The target is the HTH-type transcriptional regulator SarZ from Lysinibacillus.

Target sequence: MTNIMNSFGFLSFKLGEALEENLEKYISEKYQMKSREVGIMIAVKEKKLSQIQIGQILKLDKNSVRFFIDGLEERNYVYREKNPENRRENLICLTEQGGNLAEELLKTLSISENEVLNVLSLEEKELLKSILKKVYENRQ

Starting binder: EMTAEEVFLYFLKFGRLDSAADKMSKEEFEEVMRLGNEAMKNWTPDHPALIEAAEILRKYKNQ

Predicted complex (target, then binder):
């Protein structure tokens, strides 16, 4: 009766694992980056974000966010800027170098994901993304 | 036995550094953070900084 291949949890985990492993193949040699750092760079490319907001988006605890931000700042990809509307927090911003890298990473991410998903038609990929977004947004 | 890489990535991959921070001194935790970011600059599975960070983390992994 029970087949693990029918579990949404198992299948979702295996898909996420495949996507991450393939992305890390592209980024580790060329950029010396981990998938979490790529996620941060892409997220802050859209707009300036606090460390709390980054943690919420990427499901990272406070010290894990700080770990990645400190590393990215040391490499001059991001900087901290005081939030003019909340003096107790900083916003994370891309440097010019970080912005250029984020554009490259977005292209790399797209290539990497399409490789994992190439068994799917374009319509299937679009439907899958739409369904996943629906579930994610409903739980926010 | 877990390698140094596996120990460190267990905490980092799942975003669980608060758990480590709660279990060790501030000084030990900040050293783990520093060593981890040193290793991130030129990641290898046997990076000396990664090995040292993992030694600190191993004391608390099973607690």
């Amino acid at each position: 009766m029970t087949n693990i291949m029918n579990s949404f949890g198992f299948l979702s985990f295996k898909l996420g694992e495949a996507l991450e492993e393939n992305l890390e193949k592209y980024i580790s040699e060329k950029y010396q980056m981990k998938s979490r750092e790529v996620g941060i760079m892409i997220a802050v490319k859209e707009k300036k974000l606090s460390q709390i907001q980054i943690g919420q988006i990427l499901k990272l605890d406070k010290n894990s966010v700080r770990f990645f931000i400190d590393g990215l700042e040391e490499r001059n990809y991001v900087y901290r800027e005081k939030n003019p509307e909340n003096r107790r927090e900083n916003l994370i911003c891309l440097t010019e170098q970080g912005g250029n890298l984020a554009e490259e990473l977005l292209k790399t991410l797209s290539i990497s994901e399409n490789e994992v998903l190439n068994v799917l038609s374009l319509e299937e990929k679009e439907l899958l993304k739409s369904i996943l977004k629906k579930v994610y947004e409903n739980r926010q | 036995e877990m390698t140094a890489e596996e120990v460190f990535l267990y905490f980092l991959k799942f975003g669980r550094l608060d758990s480590a921070a709660d279990k060790m001194s501030k000084e030990e935790f900040e050293e783990v953070m520093r060593l981890g970011n040193e290793a991130m600059k030129n990641w290898t599975p046997d990076h000396p900084a990664l090995i040292e960070a993992a030694e600190i983390l191993r004391k608390y992994k099973n607690q």

All structures and outcomes here are computed predictions, not laboratory measurements.

## Mutant 1: L17F+S19A

In the starting binder, the first reference, L17 of helix 2 rests against target N63, S64 and F67, while S19 grazes target D61. Per the model, binding after L17F+S19A moves upward, and this mutant becomes the reference. F17 keeps that packing but loses a backbone hydrogen bond to S64, and A19 makes no lasting contact. The ring may fit better, or alanine may steady the helix.

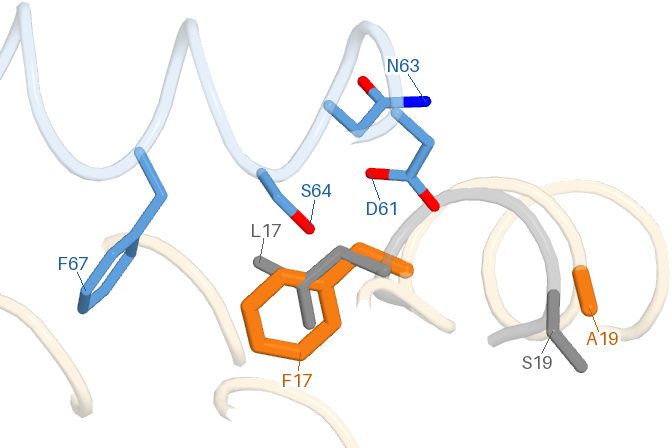
L17F+S19A, with old side chains in gray, new ones in orange, and target D61, N63, S64 and F67 in blue. In every panel, a dashed line is a polar contact in that particular model; some don't hold up in repeat predictions, and the text doesn't count them.

## Mutant 2: E30Y+M40R

Consider E30Y+M40R in helix 3, where E30 forms a salt bridge with target R66 and M40 lies against target K34 and F67. Predicted affinity is sharply lowered. The binder cannot be placed reliably, perhaps because it loses an ion pair and brings positive charge toward K34.

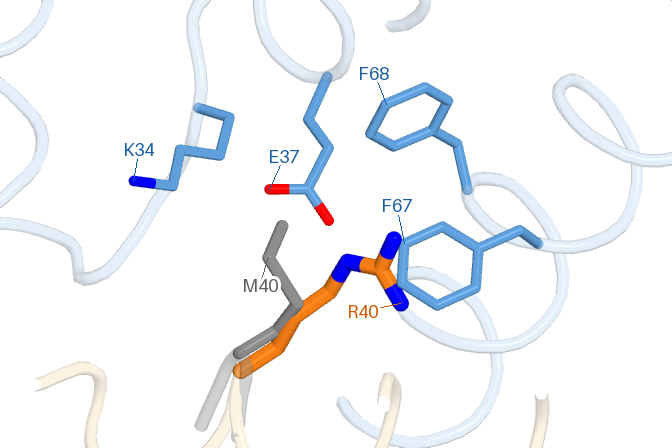
M40R, overlaid on the reference pose, with target K34, E37, F67 and F68.

## Mutant 3: G15Y+N37H

The binder's loop residue G15 brushes target D61 and S64, and its N37, in helix 3, hydrogen-bonds to the backbone of target F67. The expectation is that G15Y+N37H greatly weakens binding. No dependable pose emerges. Tyrosine may crowd the loop, and histidine may miss the backbone bond.

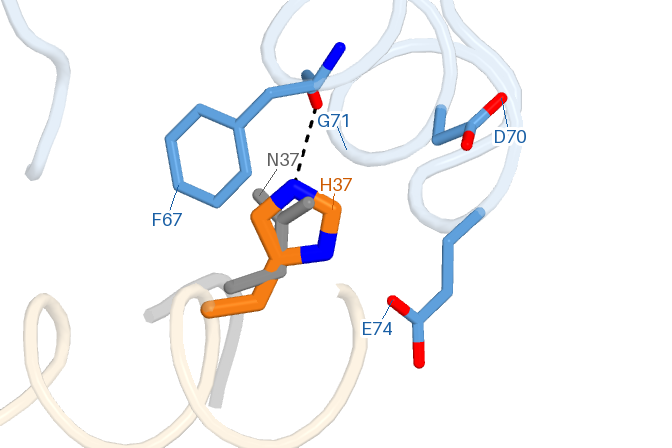
N37H with target F67, D70, G71 and E74.

## Mutant 4: F8W+F17I

Binder F8, in helix 1, and F17 both touch target F67. If F8W+F17I is introduced, the computed verdict is severe impairment. The geometry is uncertain, but a larger ring and a branched aliphatic chain could each disturb the aromatic packing.

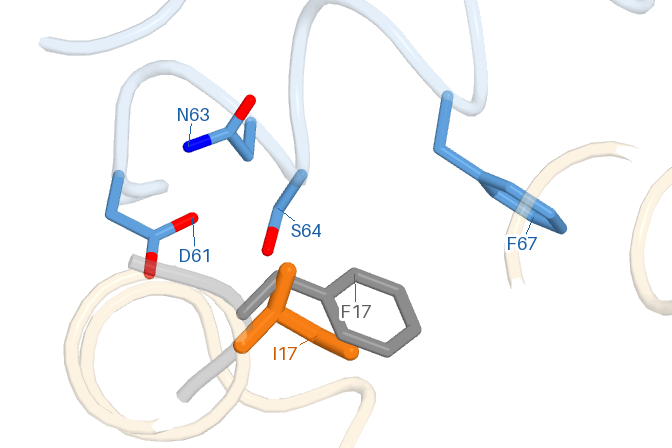
F17I, overlaid on the reference pose, with target D61, N63, S64 and F67.

## Mutant 5: L12D+M40K

L12 of helix 1 sits against target F67 and F68, and binder M40 against target K34 and F67. Modelled binding after L12D+M40K moves steeply downward. No trustworthy complex results, plausibly because charged groups are costly to bury against aromatic rings.

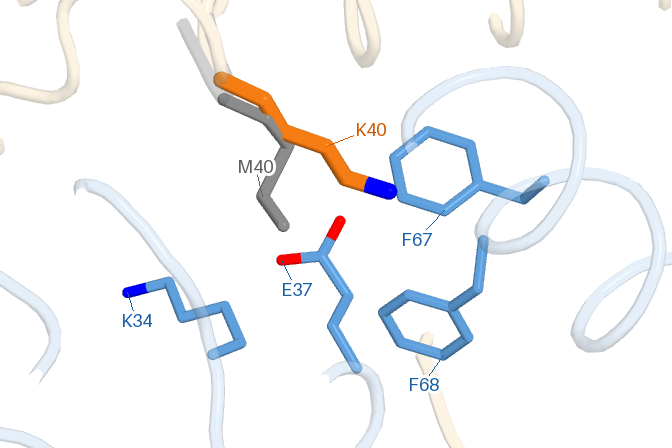
M40K, overlaid on the reference pose, with target K34, E37, F67 and F68.

## Mutant 6: K13E+F17L

Consider K13E+F17L. Loop residue K13 makes a backbone hydrogen bond with target R36, and F17 covers target N63, S64 and F67. Predicted affinity is raised, and this mutant becomes the reference. E13 forms a salt bridge with R36, the restored L17 packs only against N63, and binder N37 gains a bond to the backbone of target G71. The charge reversal is the likelier cause, though it is not tested alone.

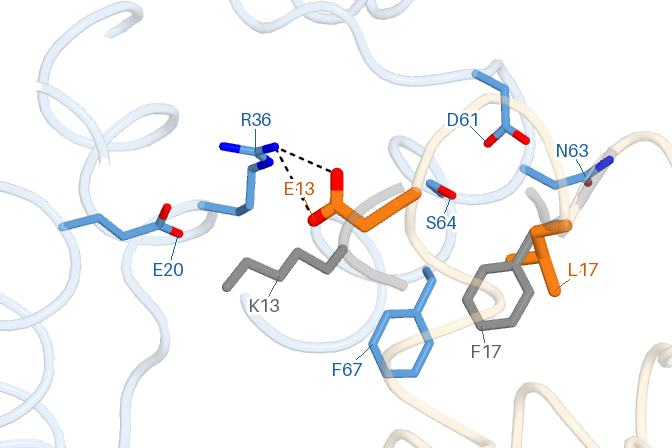
K13E+F17L with target R36, D61, N63, S64 and F67.

## Mutant 7: E13Y+L17F+E30D+M33Y

Binder E13 and E30 pair with target R36 and R66, respectively. L17 touches target N63, and M33 of helix 3 lies across target R66 and F67. E13Y+L17F+E30D+M33Y is expected to weaken binding greatly. Without a reliable pose, the lost charge at 13 and added bulk at 33 are only suspects.

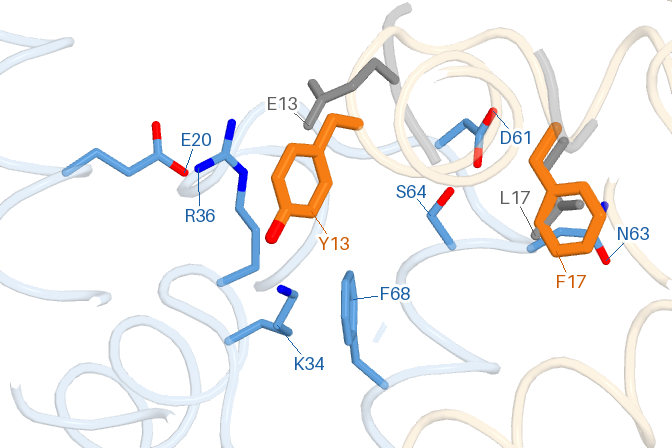
E13Y+L17F with target K34, R36, D61, N63, S64 and F68.

## Mutant 8: L17F+N37Q

Binder L17 touches target N63, while N37 bonds to the backbone at target F67 and G71. With L17F+N37Q, the predicted verdict is impairment. Q37 keeps those bonds and reaches target D70, but binder K41 loses its salt bridge to target E74, and M40 leaves target K34. The longer amide may displace this end of helix 3.

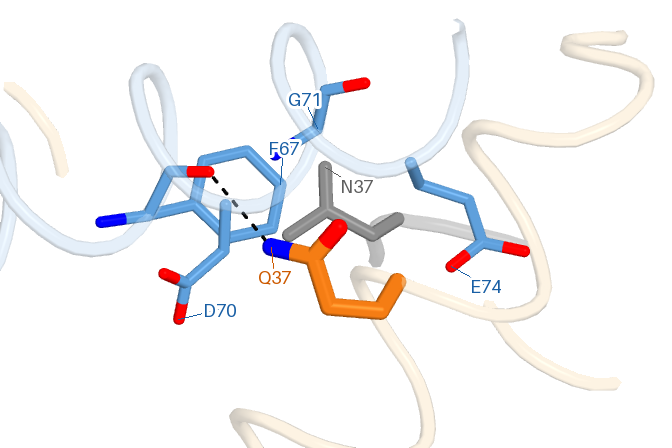
N37Q with target F67, D70, G71 and E74.

## Mutant 9: N37Q+K41R

Binder N37 holds the target backbone, and K41, a turn further on, pairs with target E74. Per the model, binding after N37Q+K41R moves downward. R41 keeps the salt bridge, but Q37 lacks the bond to target G71, and binder E30 and M33 part from target R66. Again, longer side chains may unsettle helix 3.

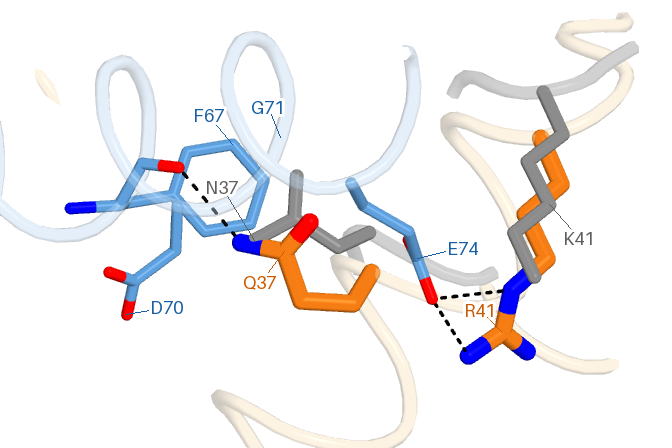
N37Q+K41R with target F67, D70, G71 and E74.

## Mutant 10: F8Y+L12K+L17V+F29L

Consider F8Y+L12K+L17V+F29L. Binder F8 and L12 together cover target F67 and F68, while L17 and F29 meet target N63. Computed affinity is greatly lowered, and the placement is unresolved. Lysine against the aromatic patch is a plausible cause, but any of the mutations could contribute.

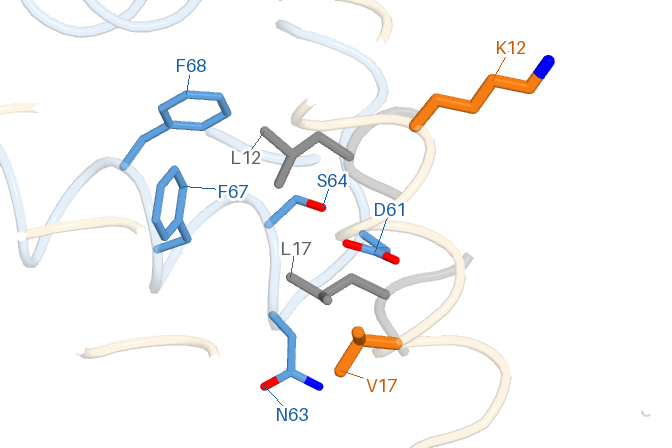
L12K+L17V, overlaid on the reference pose, with target D61, N63, S64, F67 and F68.

## Mutant 11: F11H+D18N

Binder F11 only skims target S64, whereas D18 of helix 2 hydrogen-bonds along target D61, K62 and N63. The prediction is that F11H+D18N weakens binding severely. No clear pose remains. Despite the like charge of D61, the carboxylate may be needed to accept backbone hydrogen bonds, although F11H could also be responsible.

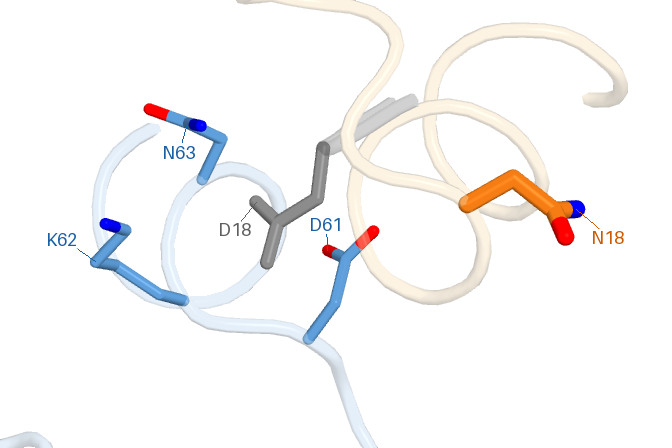
D18N, overlaid on the reference pose, with target D61, K62 and N63.

## Mutant 12: E13R+F29W

Binder E13 pairs with target R36, and F29 of helix 3 leans on target N63. If E13R+F29W is introduced, the modelled verdict is heavy impairment. The complex is poorly defined. Arginine probably repels R36, and tryptophan may be too large beside N63.

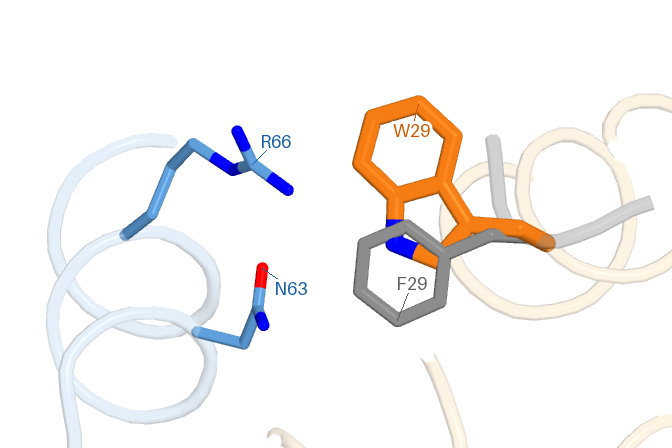
F29W with target N63 and R66.

## Mutant 13: L9E+F14K+L17F+N37Q

Binder L9, in helix 1, and F14, in the loop, have no persistent target contacts. L17 touches target N63, and N37 bonds to target F67 and G71. Modelled binding after L9E+F14K+L17F+N37Q moves upward, making this mutant the reference.

E9 takes over from binder E13 in pairing with target R36, while K14 stays free. Binder F8 and M40 gain contact with target F68, although E30 loses target R66. Since L17F+N37Q alone fares worse, the gain appears to depend on L9E or F14K, most plausibly through the new salt bridge.

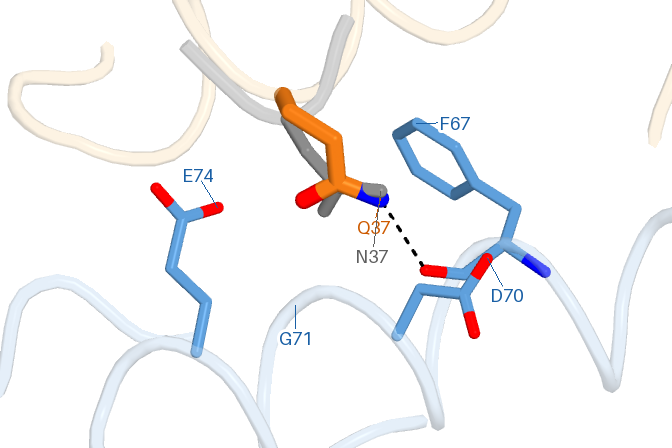
N37Q with target F67, D70, G71 and E74.

## Mutant 14: L12H+A21M

Consider L12H+A21M. L12 now lies against target R36 and F68, and A21 of helix 2 scarcely reaches target N63. Predicted affinity is sharply lowered. H12 hydrogen-bonds to target R36 and S64, and M21 meets N63 as binder F29 loses it. The added contacts do not explain the drop, though burying polar histidine or displacing F29 might.

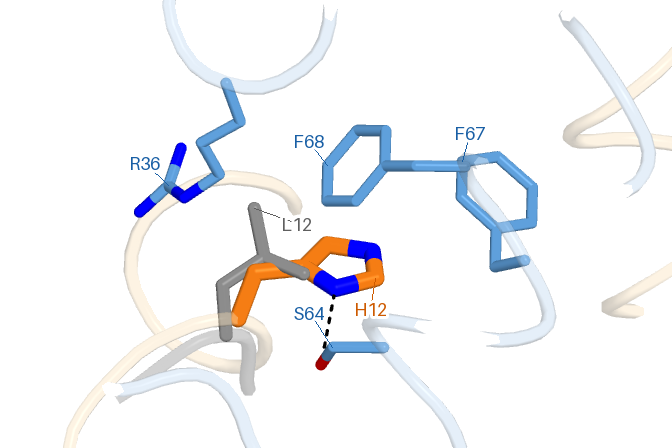
L12H with target R36, S64, F67 and F68.

## Mutant 15: G15N+W43E

In the binder's loops, G15 lightly touches target D61 and W43 rests on target K34. G15N+W43E is expected to weaken binding greatly. N15 bonds to the backbone of target K59 and D61, E43 touches target Q32 instead of K34, and binder E9 loses target R36. The new bonds apparently cannot offset the lost packing and ion pair.

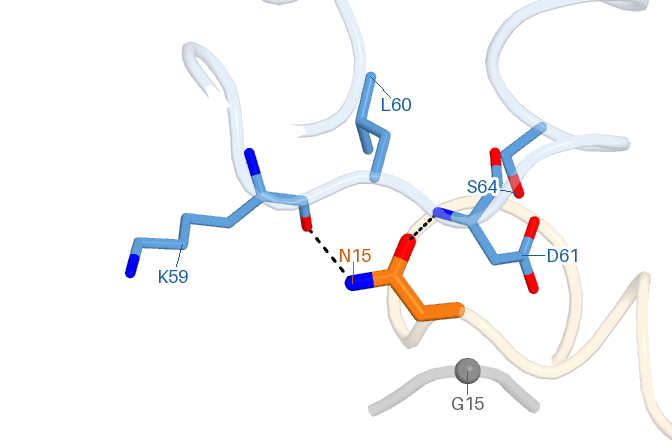
G15N with target K59, L60, D61 and S64.

## Mutant 16: E5W+F17H

E5 of helix 1 grazes target K34, while F17 packs against target N63 and makes a backbone bond to target D61. With E5W+F17H, the computed verdict is severe impairment. The binder shifts: W5 settles on target K34 and F68, H17 has no stable contact, and E9 separates from target R36. Either mutation could pull the interface out of register.

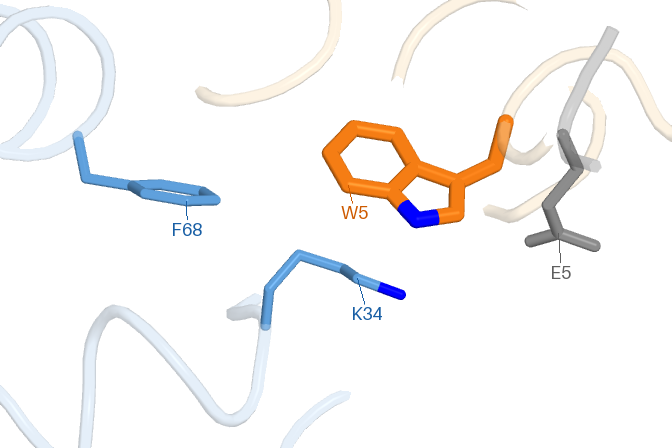
E5W with target K34 and F68.

## What the target asks of a binder

Mutant 13 is the best design overall, with predicted binding far above that of the start. It carries L9E+K13E+F14K+L17F+S19A+N37Q.

Final binder: EMTAEEVFEYFLEKGRFDAAADKMSKEEFEEVMRLGQEAMKNWTPDHPALIEAAEILRKYKNQ

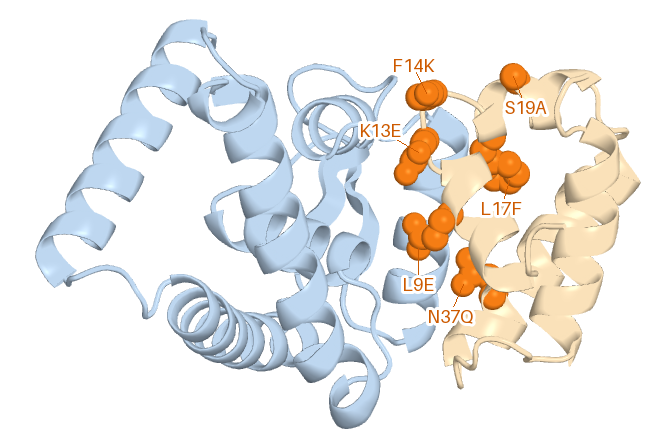
The final complex, with the target in pale blue, the binder in pale orange, and side chains that differ from the start as orange spheres.

The predictions favor a nonpolar face over target F67 and F68, supplied by binder F8, L12, M33 and M40. They also favor an acidic side chain near target R36, at binder position 9 or 13. Around target D61 to N63, the preferred designs keep D18 for hydrogen bonding, with F29 and either phenylalanine or leucine at 17 for packing. An amide at 37 bonds to the backbone of target F67, though glutamine shows no advantage of its own. At the edge, K41 pairs with target E74 and W43 covers target K34.

The predictions disfavor charged or polar residues at binder positions 12 and 40, larger rings at 8 and 29, branched valine or isoleucine at 17, and replacement of G15, D18 or W43. Because every mutant combines mutations, these single-position preferences remain inferences.